Mutating a nanobody against a phage ASCH domain protein

The target was an ASCH domain-containing protein from Caudoviricetes, the tailed phages, and the sequence may cover just one domain of it. The site took in a helix, a loop rich in aspartate, proline and phenylalanine, and a nearby strand.

Target sequence: MMKALSIRQPWAWLIVQGYKKIENRTWDTKKRGRFLVHASSKRPSDHDMQAAKEICDSLNIALPEKQEFVLGSIVGYATVCGTVTQSDDPFFFGPVGIQLKDCRAVEPIRFKGALSFFNTPYCVIGGKVVQSPRC

Starting nanobody: QLQLVESGGGLVQAGGSMRLSCAASGTDRILLMGWHRQAPGKQRELVARIVRRLTFYDDSVKGRFTISRDNTKNTVYLQMNSLKVEDTAVYYCAALAFPSGSYSTFTMYWGQGTQVTVSS

The two are predicted to dock like this:
Amino acid sequence: MMKALSIRQPWAWLIVQGYKKIENRTWDTKKRGRFLVHASSKRPSDHDMQAAKEICDSLNIALPEKQEFVLGSIVGYATVCGTVTQSDDPFFFGPVGIQLKDCRAVEPIRFKGALSFFNTPYCVIGGKVVQSPRC
Amino acid sequence: QLQLVESGGGLVQAGGSMRLSCAASGTDRILLMGWHRQAPGKQRELVARIVRRLTFYDDSVKGRFTISRDNTKNTVYLQMNSLKVEDTAVYYCAALAFPSGSYSTFTMYWGQGTQVTVSS
Repeated sequence: MMKALSIRQPWAWLIVQGYKKIENRTWDTKKRGRFLVHASSKRPSDHDMQAAKEICDSLNIALPEKQEFVLGSIVGYATVCGTVTQSDDPFFFGPVGIQLKDCRAVEPIRFKGALSFFNTPYCVIGGKVVQSPRC
Repeated sequence: QLQLVESGGGLVQAGGSMRLSCAASGTDRILLMGWHRQAPGKQRELVARIVRRLTFYDDSVKGRFTISRDNTKNTVYLQMNSLKVEDTAVYYCAALAFPSGSYSTFTMYWGQGTQVTVSS
């Protein structure tokens, strides 16, 4: 059983594409290891889209249009490798940054989100998100 | 709240140099600052941006313009060298910031603009 974290678009997309390697939260965590990236069902805000576009332009990243993002779904996985309260990463807004590595996109799986890290019936086998008795 | 005040614009001959300044004041936490410009009859376009240590330049100014920030004064600069007539525009300072006490909402702030005119 792999835990997931719900992340609002466009930030979830940026993570699973490997561009954004830090997730911002108001809380710290001892969680380490792989988790599923869940794209929140909330539509991206105009302010978040503007912030993402400013950063993406600086990094030469082609950001999709607001309406193109997948919502309410598991969209990939990443690995928590630490947390920080200061960072030079352009995607660090704070106050806590959850540091990520090994970010990958997967075929979306519709799933209801929850607060914080939450349980799912899924795991990752061969780079794919699957529901298996061996999870 | 954040207020942005530009200075340093004016008239300069082609091939010359000019330095723009933008001082930010207020309580908002600034994520990034940058410069945009709007030439007559054109849309406002990004010129340069700085976020932390990362800088970005539009291709038309790369190698000629340098953005920098003085963290002690919360001020951003645009050093413009080898100026061309096509650099003539109103230059706007911009900042993307978190309102005081917010961690989930960004606000874009604009200065009033400063005219840069490059004569041949």

The helical part of the site ran from His47 to Leu59, and the loop from Ser87 to Pro95. Residues are numbered sequentially along each chain, without an antibody numbering scheme. All the structures and outcomes here were predicted by computer, and none was tested experimentally. Each mutant was made from the best design so far, the incumbent, beginning with the starting nanobody.

1. Phe106Asn replaced a CDR3 residue that lay against the target's Ala51 and Phe93 and hydrogen-bonded through its backbone to His47. The mutant ranked worse and was dropped. It could not be placed reliably on the target, perhaps because a small amide was a poor substitute for a ring spanning helix and loop.

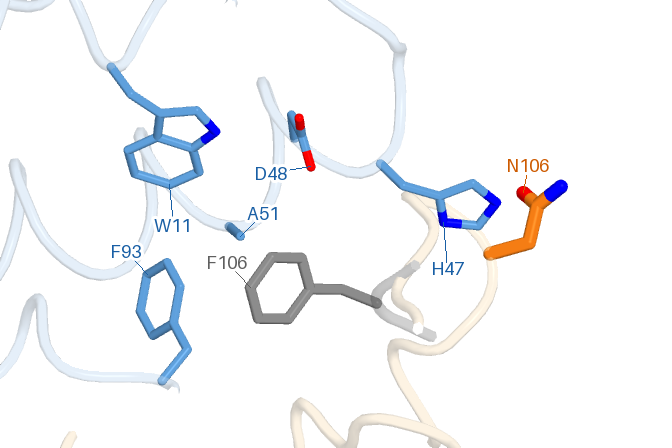
Phe106Asn laid onto the incumbent's pose, with the old side chain gray, the new one orange, and target residues including His47, Ala51 and Phe93 blue. Throughout, dashed lines are the polar contacts of just the one model drawn; the description keeps to bonds found in a majority of the models.

2. Arg49Gln came with Leu96Val. In CDR2, Arg49 had formed a salt bridge with target Glu54 and hydrogen bonds to its backbone and to Ser58, while Leu96 in CDR3 had touched Ala51. Predicted binding was essentially unchanged, so the incumbent stayed. Gln49 hydrogen-bonded to both of the arginine's partners, and Val96 met Ala51 and Glu54, suggesting that the salt bridge was dispensable.

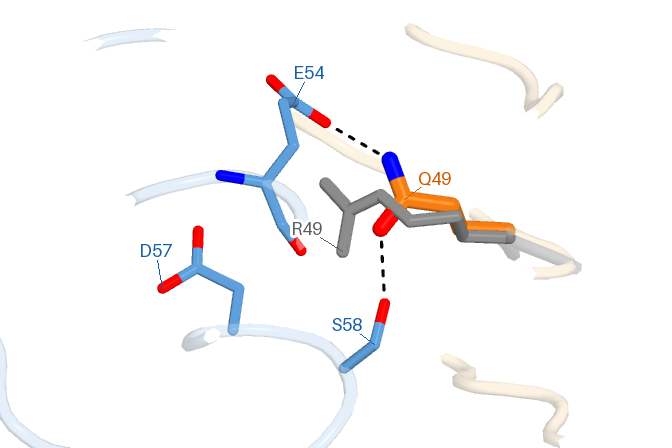
Arg49Gln beside target Glu54, Asp57 and Ser58.

3. Leu31Lys put a charge in CDR1, where leucine had rested on the target's Ile55 and Phe93. Predicted binding was weaker, and leucine was retained. No dependable binding geometry emerged, plausibly because those hydrophobic neighbours could not compensate a charged amine for leaving water.

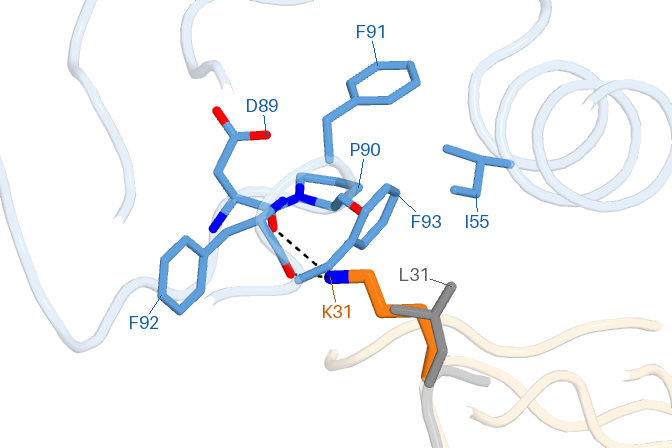
Leu31Lys with target Ile55 and the loop from Asp89 to Phe93.

4. Leu54Gly and Thr107Ile changed a CDR2 leucine that touched target Leu59 and Pro90, and a CDR3 threonine that only grazed His47. The pair ranked worse and was set aside. The complex was too uncertain to read contacts from. Losing the leucine's nonpolar surface was a likely cause, though neither mutation was tested alone.

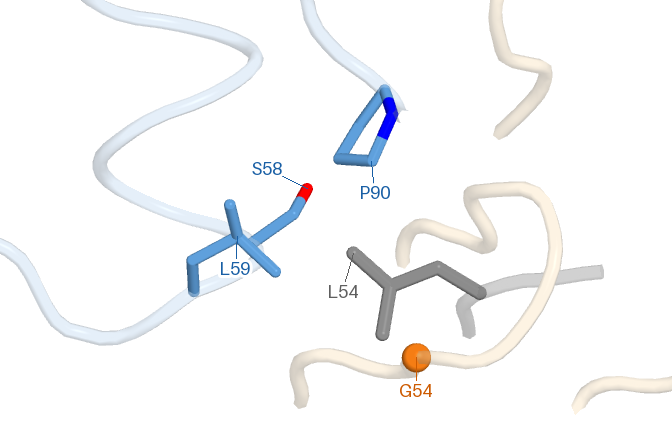
Leu54Gly near target Ser58, Leu59 and Pro90.

5. Leu32Ile was paired with Arg52Lys. Leu32 in CDR1 had leaned on target Glu54, while Arg52 in CDR2 had lain against Asp88 and hydrogen-bonded to the Phe92 backbone. Predicted binding was much stronger, and this mutant became the incumbent. Ile32 added target Ala51, and Lys52 kept the arginine's contacts while reaching Asp89 and bonding to the Ser87 backbone. Elsewhere, the nanobody's Thr105 gained hydrogen bonds to target Ser45 and Asp48. Lysine's compact amine may have fitted the loop's carbonyls more neatly, but the credit belonged to the pair.

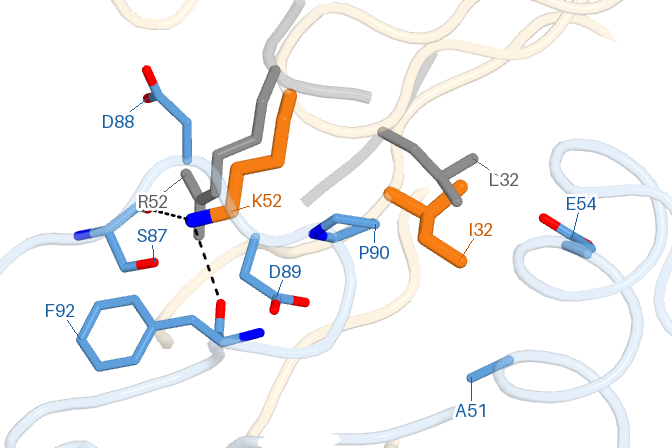
Arg52Lys and Leu32Ile with target Ala51, Glu54, Ser87, Asp88 and Phe92.

6. Met108Lys altered a CDR3 residue that now sat against the target's His47 and Gln50. The mutant ranked better and was carried forward. Lys108 formed a salt bridge with target Glu54, although some contacts elsewhere lapsed, including Thr105's bond to Asp48. A positive charge probably suited this acidic helix.

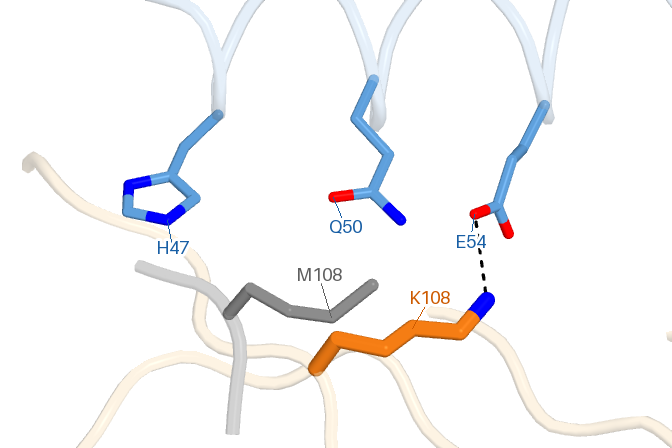
Met108Lys beside target His47, Gln50 and Glu54.

7. Arg53Gly and Leu54Gly removed adjacent CDR2 side chains, the first salt-bridged to target Asp88 and the second touching Leu59 and Pro90. Predicted binding was sharply reduced, and the incumbent stood. The nanobody found no convincing position on the target. Besides giving up those contacts, consecutive glycines may have left CDR2 too flexible.

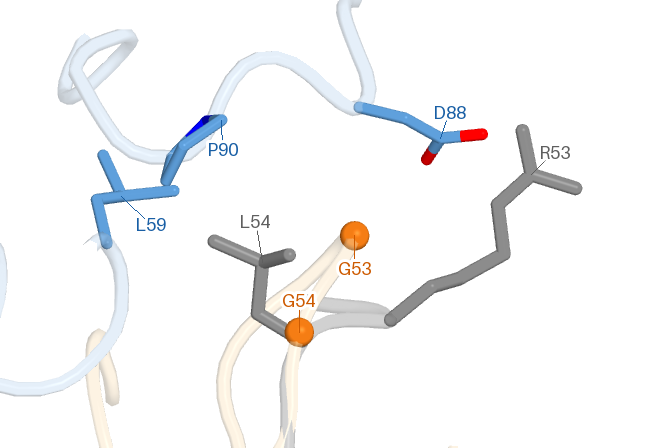
Arg53Gly and Leu54Gly laid onto the incumbent's pose, with target Leu59, Asp88 and Pro90.

8. Val51His, Phe56His and Phe106Thr came together. On the target, Val51 had touched Pro90, Phe56 had covered Asp57 and Ser58, and Phe106 had met Ala51 and Phe93. This combination ranked worse and was discarded. His51 touched Ile55 and bonded to the Pro90 backbone, and Thr106 hydrogen-bonded to His47 and Asp48. However, His56 had no lasting partner, and the nanobody's Lys108 lost its salt bridge. The new hydrogen bonds apparently did not repay the lost aromatic packing.

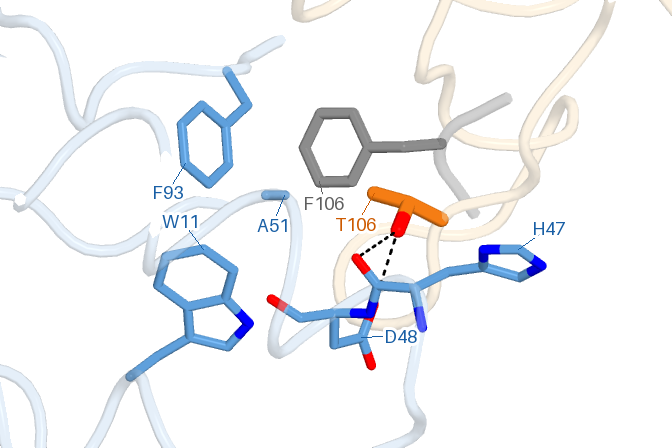
Phe106Thr among target Trp11, His47, Asp48, Ala51 and Phe93.

9. Leu31Ile moved the branch point of a side chain resting on target Phe93. Predicted binding improved greatly, giving a new incumbent. Ile31 had the same partner, but its neighbour Ile32 gained target Ala51 and Ile55, and Phe106 gained target His47. Branching nearer the backbone may have settled CDR1 against the helix, since the residue's own contacts did not explain so large a gain.

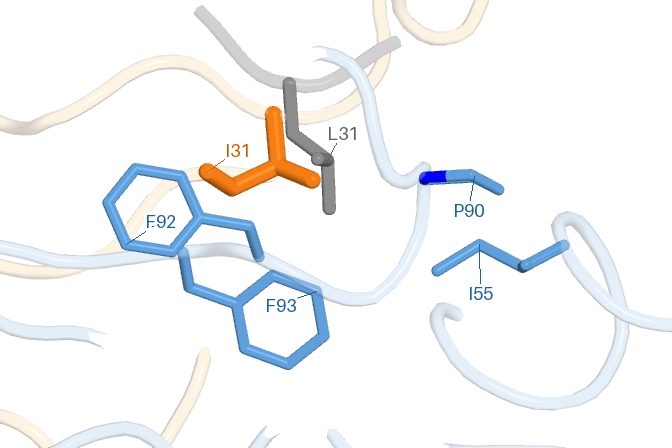
Leu31Ile with target Ile55, Pro90, Phe92 and Phe93.

10. The next mutant combined Arg29Asn, Leu54Ile and Thr107Ser. Arg29 in CDR1 had touched target Pro95, Leu54 had spanned Ser58, Leu59 and Pro90, and Thr107 had brushed His47. It ranked about level with the incumbent, which stayed. Asn29 bonded to the Phe93 backbone, Ile54 kept only Pro90, and Ser107 remained peripheral. Small gains and losses may have cancelled.

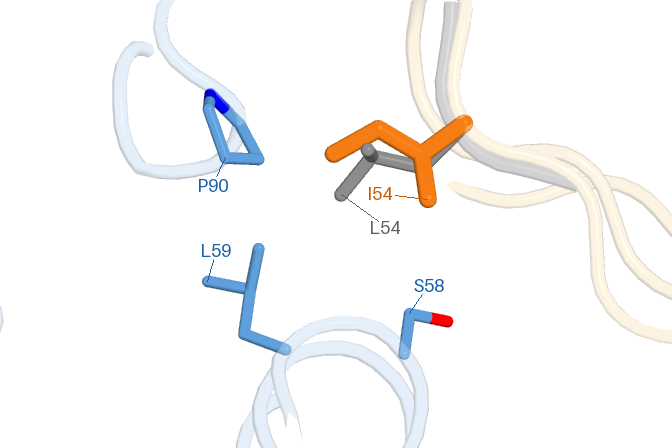
Leu54Ile near target Ser58, Leu59 and Pro90.

11. Arg29Tyr and Tyr103Trp changed residues in CDR1 and CDR3 that lay against the target's Pro95 and Thr26, respectively. Predicted binding was far weaker, and neither was kept. Tyr29 rested on target Phe93 instead, while Trp103 scarcely reached Thr26. Bulky rings may have fitted poorly here, though either mutation could have been responsible.

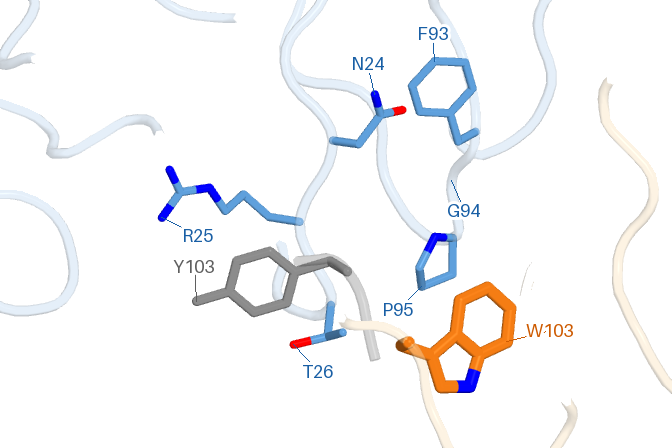
Tyr103Trp with target Asn24 to Thr26 and Phe93 to Pro95.

12. Arg49Tyr, Leu54Ile and Phe98Val were made together. Arg49 had lain against target Glu54 and bonded to Ser58, Leu54 had touched Ser58, Leu59 and Pro90, and Phe98 in CDR3 had met Phe93. The mutant ranked better and took over as incumbent. Tyr49 lay along Glu54 and hydrogen-bonded to its backbone, Ile54 held Ser58 and Pro90, and Val98 hardly reached Phe93. The nanobody's Arg29, Phe56 and Tyr103 gained contacts with target Gly94, Asp57 and Asn24, respectively. Tyrosine may have offered the helix a firmer surface, but its contribution was not isolated.

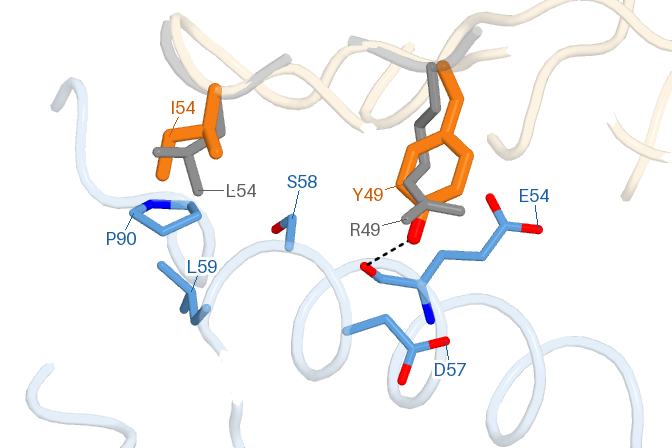
Arg49Tyr and Leu54Ile with target Glu54, Asp57, Ser58, Leu59 and Pro90.

13. Lys52Ser shortened the side chain that bonded to the backbones of target Ser87 and Phe92 and ran along Asp88, Asp89 and Pro90. It ranked far worse, so lysine stayed. The modelled complex gave no trustworthy contacts. Serine was presumably too short to span the loop, and it brought no charge to complement the aspartates.

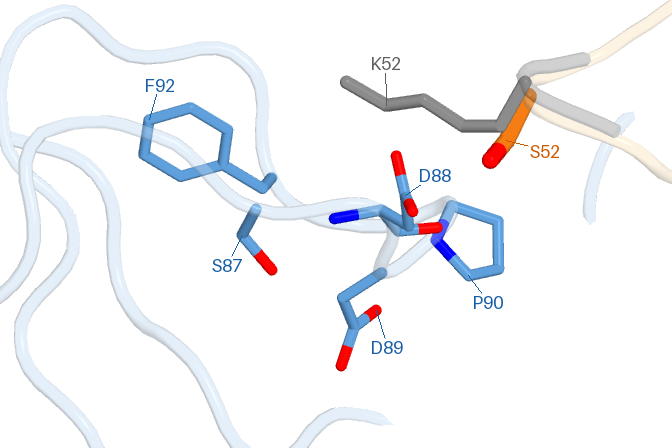
Lys52Ser laid onto the incumbent's pose, with target Ser87 to Pro90 and Phe92.

14. Tyr49Lys replaced the residue that lay on target Glu54 and bonded to its backbone. Predicted binding was greatly reduced, and tyrosine was retained. Lys49 kept the hydrogen bond but lost the packing, while the nanobody's Ile32 and Val51 both left target Ile55. Arginine, glutamine and tyrosine had all lain against Glu54, so that fit seemed to matter more than charge.

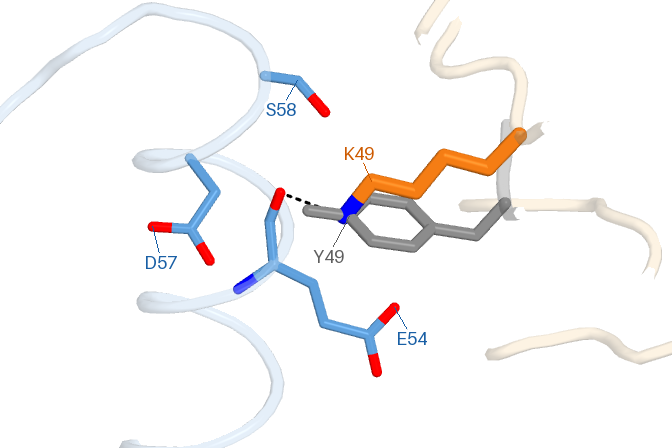
Tyr49Lys beside target Glu54, Asp57 and Ser58.

15. Val51Leu, Arg53Asn and Leu96Ile followed. Val51 had touched target Ile55 and Pro90, Arg53 had formed a salt bridge with Asp88, and Leu96 had met Gln50 and Ala51. The mutant ranked much worse and was dropped. Leu51 and Ile96 kept the same partners, but Asn53 held none consistently, and the nanobody's Ile32 and Ile54 lost contacts with the helix. The missing salt bridge was a likely contributor, though altered packing could also have mattered.

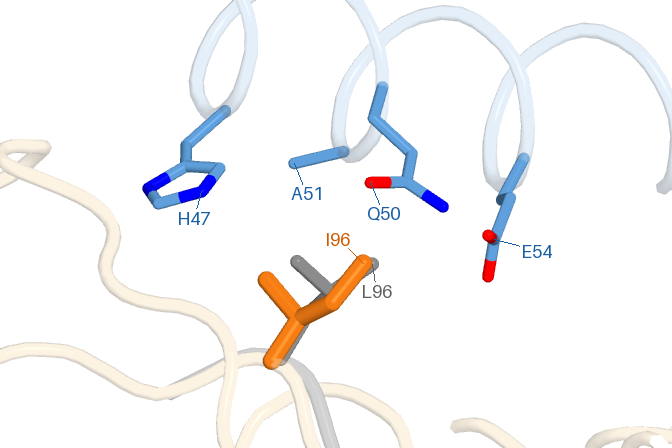
Leu96Ile with target His47, Gln50, Ala51 and Glu54.

16. Leu96Arg and Tyr103Asp introduced opposite charges into CDR3. Leu96 had touched target Gln50 and Ala51, while Tyr103 had covered Asn24 to Thr26 and bonded to Arg25. There was no appreciable change in predicted binding, and the incumbent remained. Arg96 added a hydrogen bond to Gln50 and a salt bridge with Glu54, and Asp103 stayed along the same stretch, bonding to the Thr26 backbone. Losses may have offset this, as the nanobody's Ser104 gave up a bond to target Trp11 and Lys108 left His47 and Gln50.

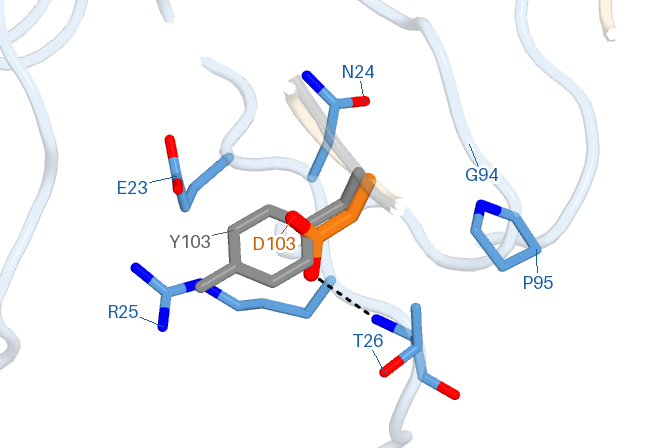
Tyr103Asp with target Glu23 to Thr26, Gly94 and Pro95.

17. Ile31Pro and Val51Phe changed an isoleucine on target Phe93 and a valine against Ile55 and Pro90. This mutant ranked about the same and was not adopted. Pro31 still met Phe93, and Phe51 added Ser58 to the valine's partners, but the nanobody's Lys52, Ile54 and Phe56 each lost some packing. The larger ring may have gained contact at its neighbours' expense.

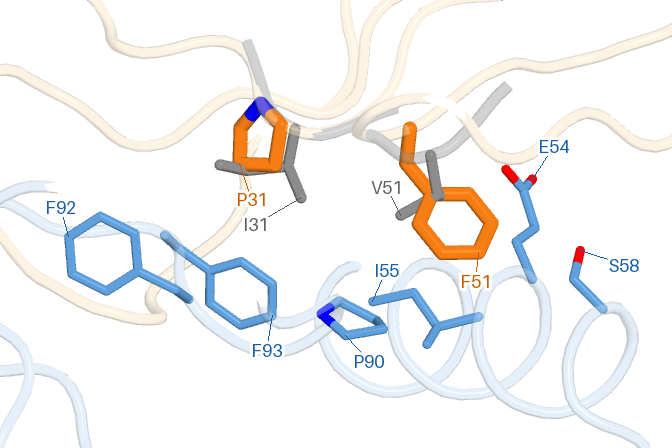
Val51Phe and Ile31Pro with target Ile55, Ser58, Pro90 and Phe93.

The best design overall was mutant 12, which had accumulated Leu31Ile, Leu32Ile, Arg49Tyr, Arg52Lys, Leu54Ile, Phe98Val and Met108Lys. It ranked far better than the starting nanobody, and its interface was predicted with confidence.

Final sequence: QLQLVESGGGLVQAGGSMRLSCAASGTDRIIIMGWHRQAPGKQRELVAYIVKRITFYDDSVKGRFTISRDNTKNTVYLQMNSLKVEDTAVYYCAALAVPSGSYSTFTKYWGQGTQVTVSS

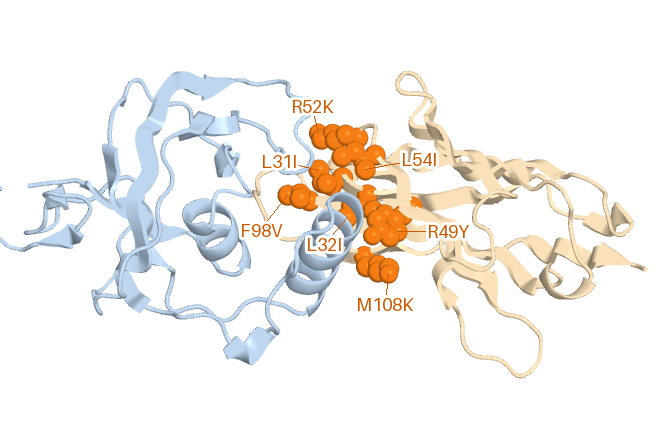
The whole final complex, with the target pale blue, the nanobody pale orange and the side chains that differ from the start as orange spheres.

So what did this target want from a binder? At the centre, the predictions favored nonpolar side chains over the target's Ala51, Ile55, Pro90 and Phe93. On the nanobody, that meant isoleucine at 31 above all, supported by Ile32, Val51, leucine or isoleucine at 54, and phenylalanine at 106. At the target's acidic loop they favored long, positive side chains, with Lys52 reaching backbone carbonyls and Arg53 pairing with Asp88. Along the helix they favored a residue at 49 that could lie against Glu54, as tyrosine did, and lysine over methionine at 108, although its salt bridge was absent from the final model.

Nanobody positions 96 and 103 tolerated charges when changed together, and 107 made little contact. The predictions disfavored lysine at 31 or 49, serine at 52 and asparagine at 106. On the weaker evidence of combined mutations, they also argued against threonine at 106, glycine at 54, removing Arg53, and pairing Tyr29 with Trp103.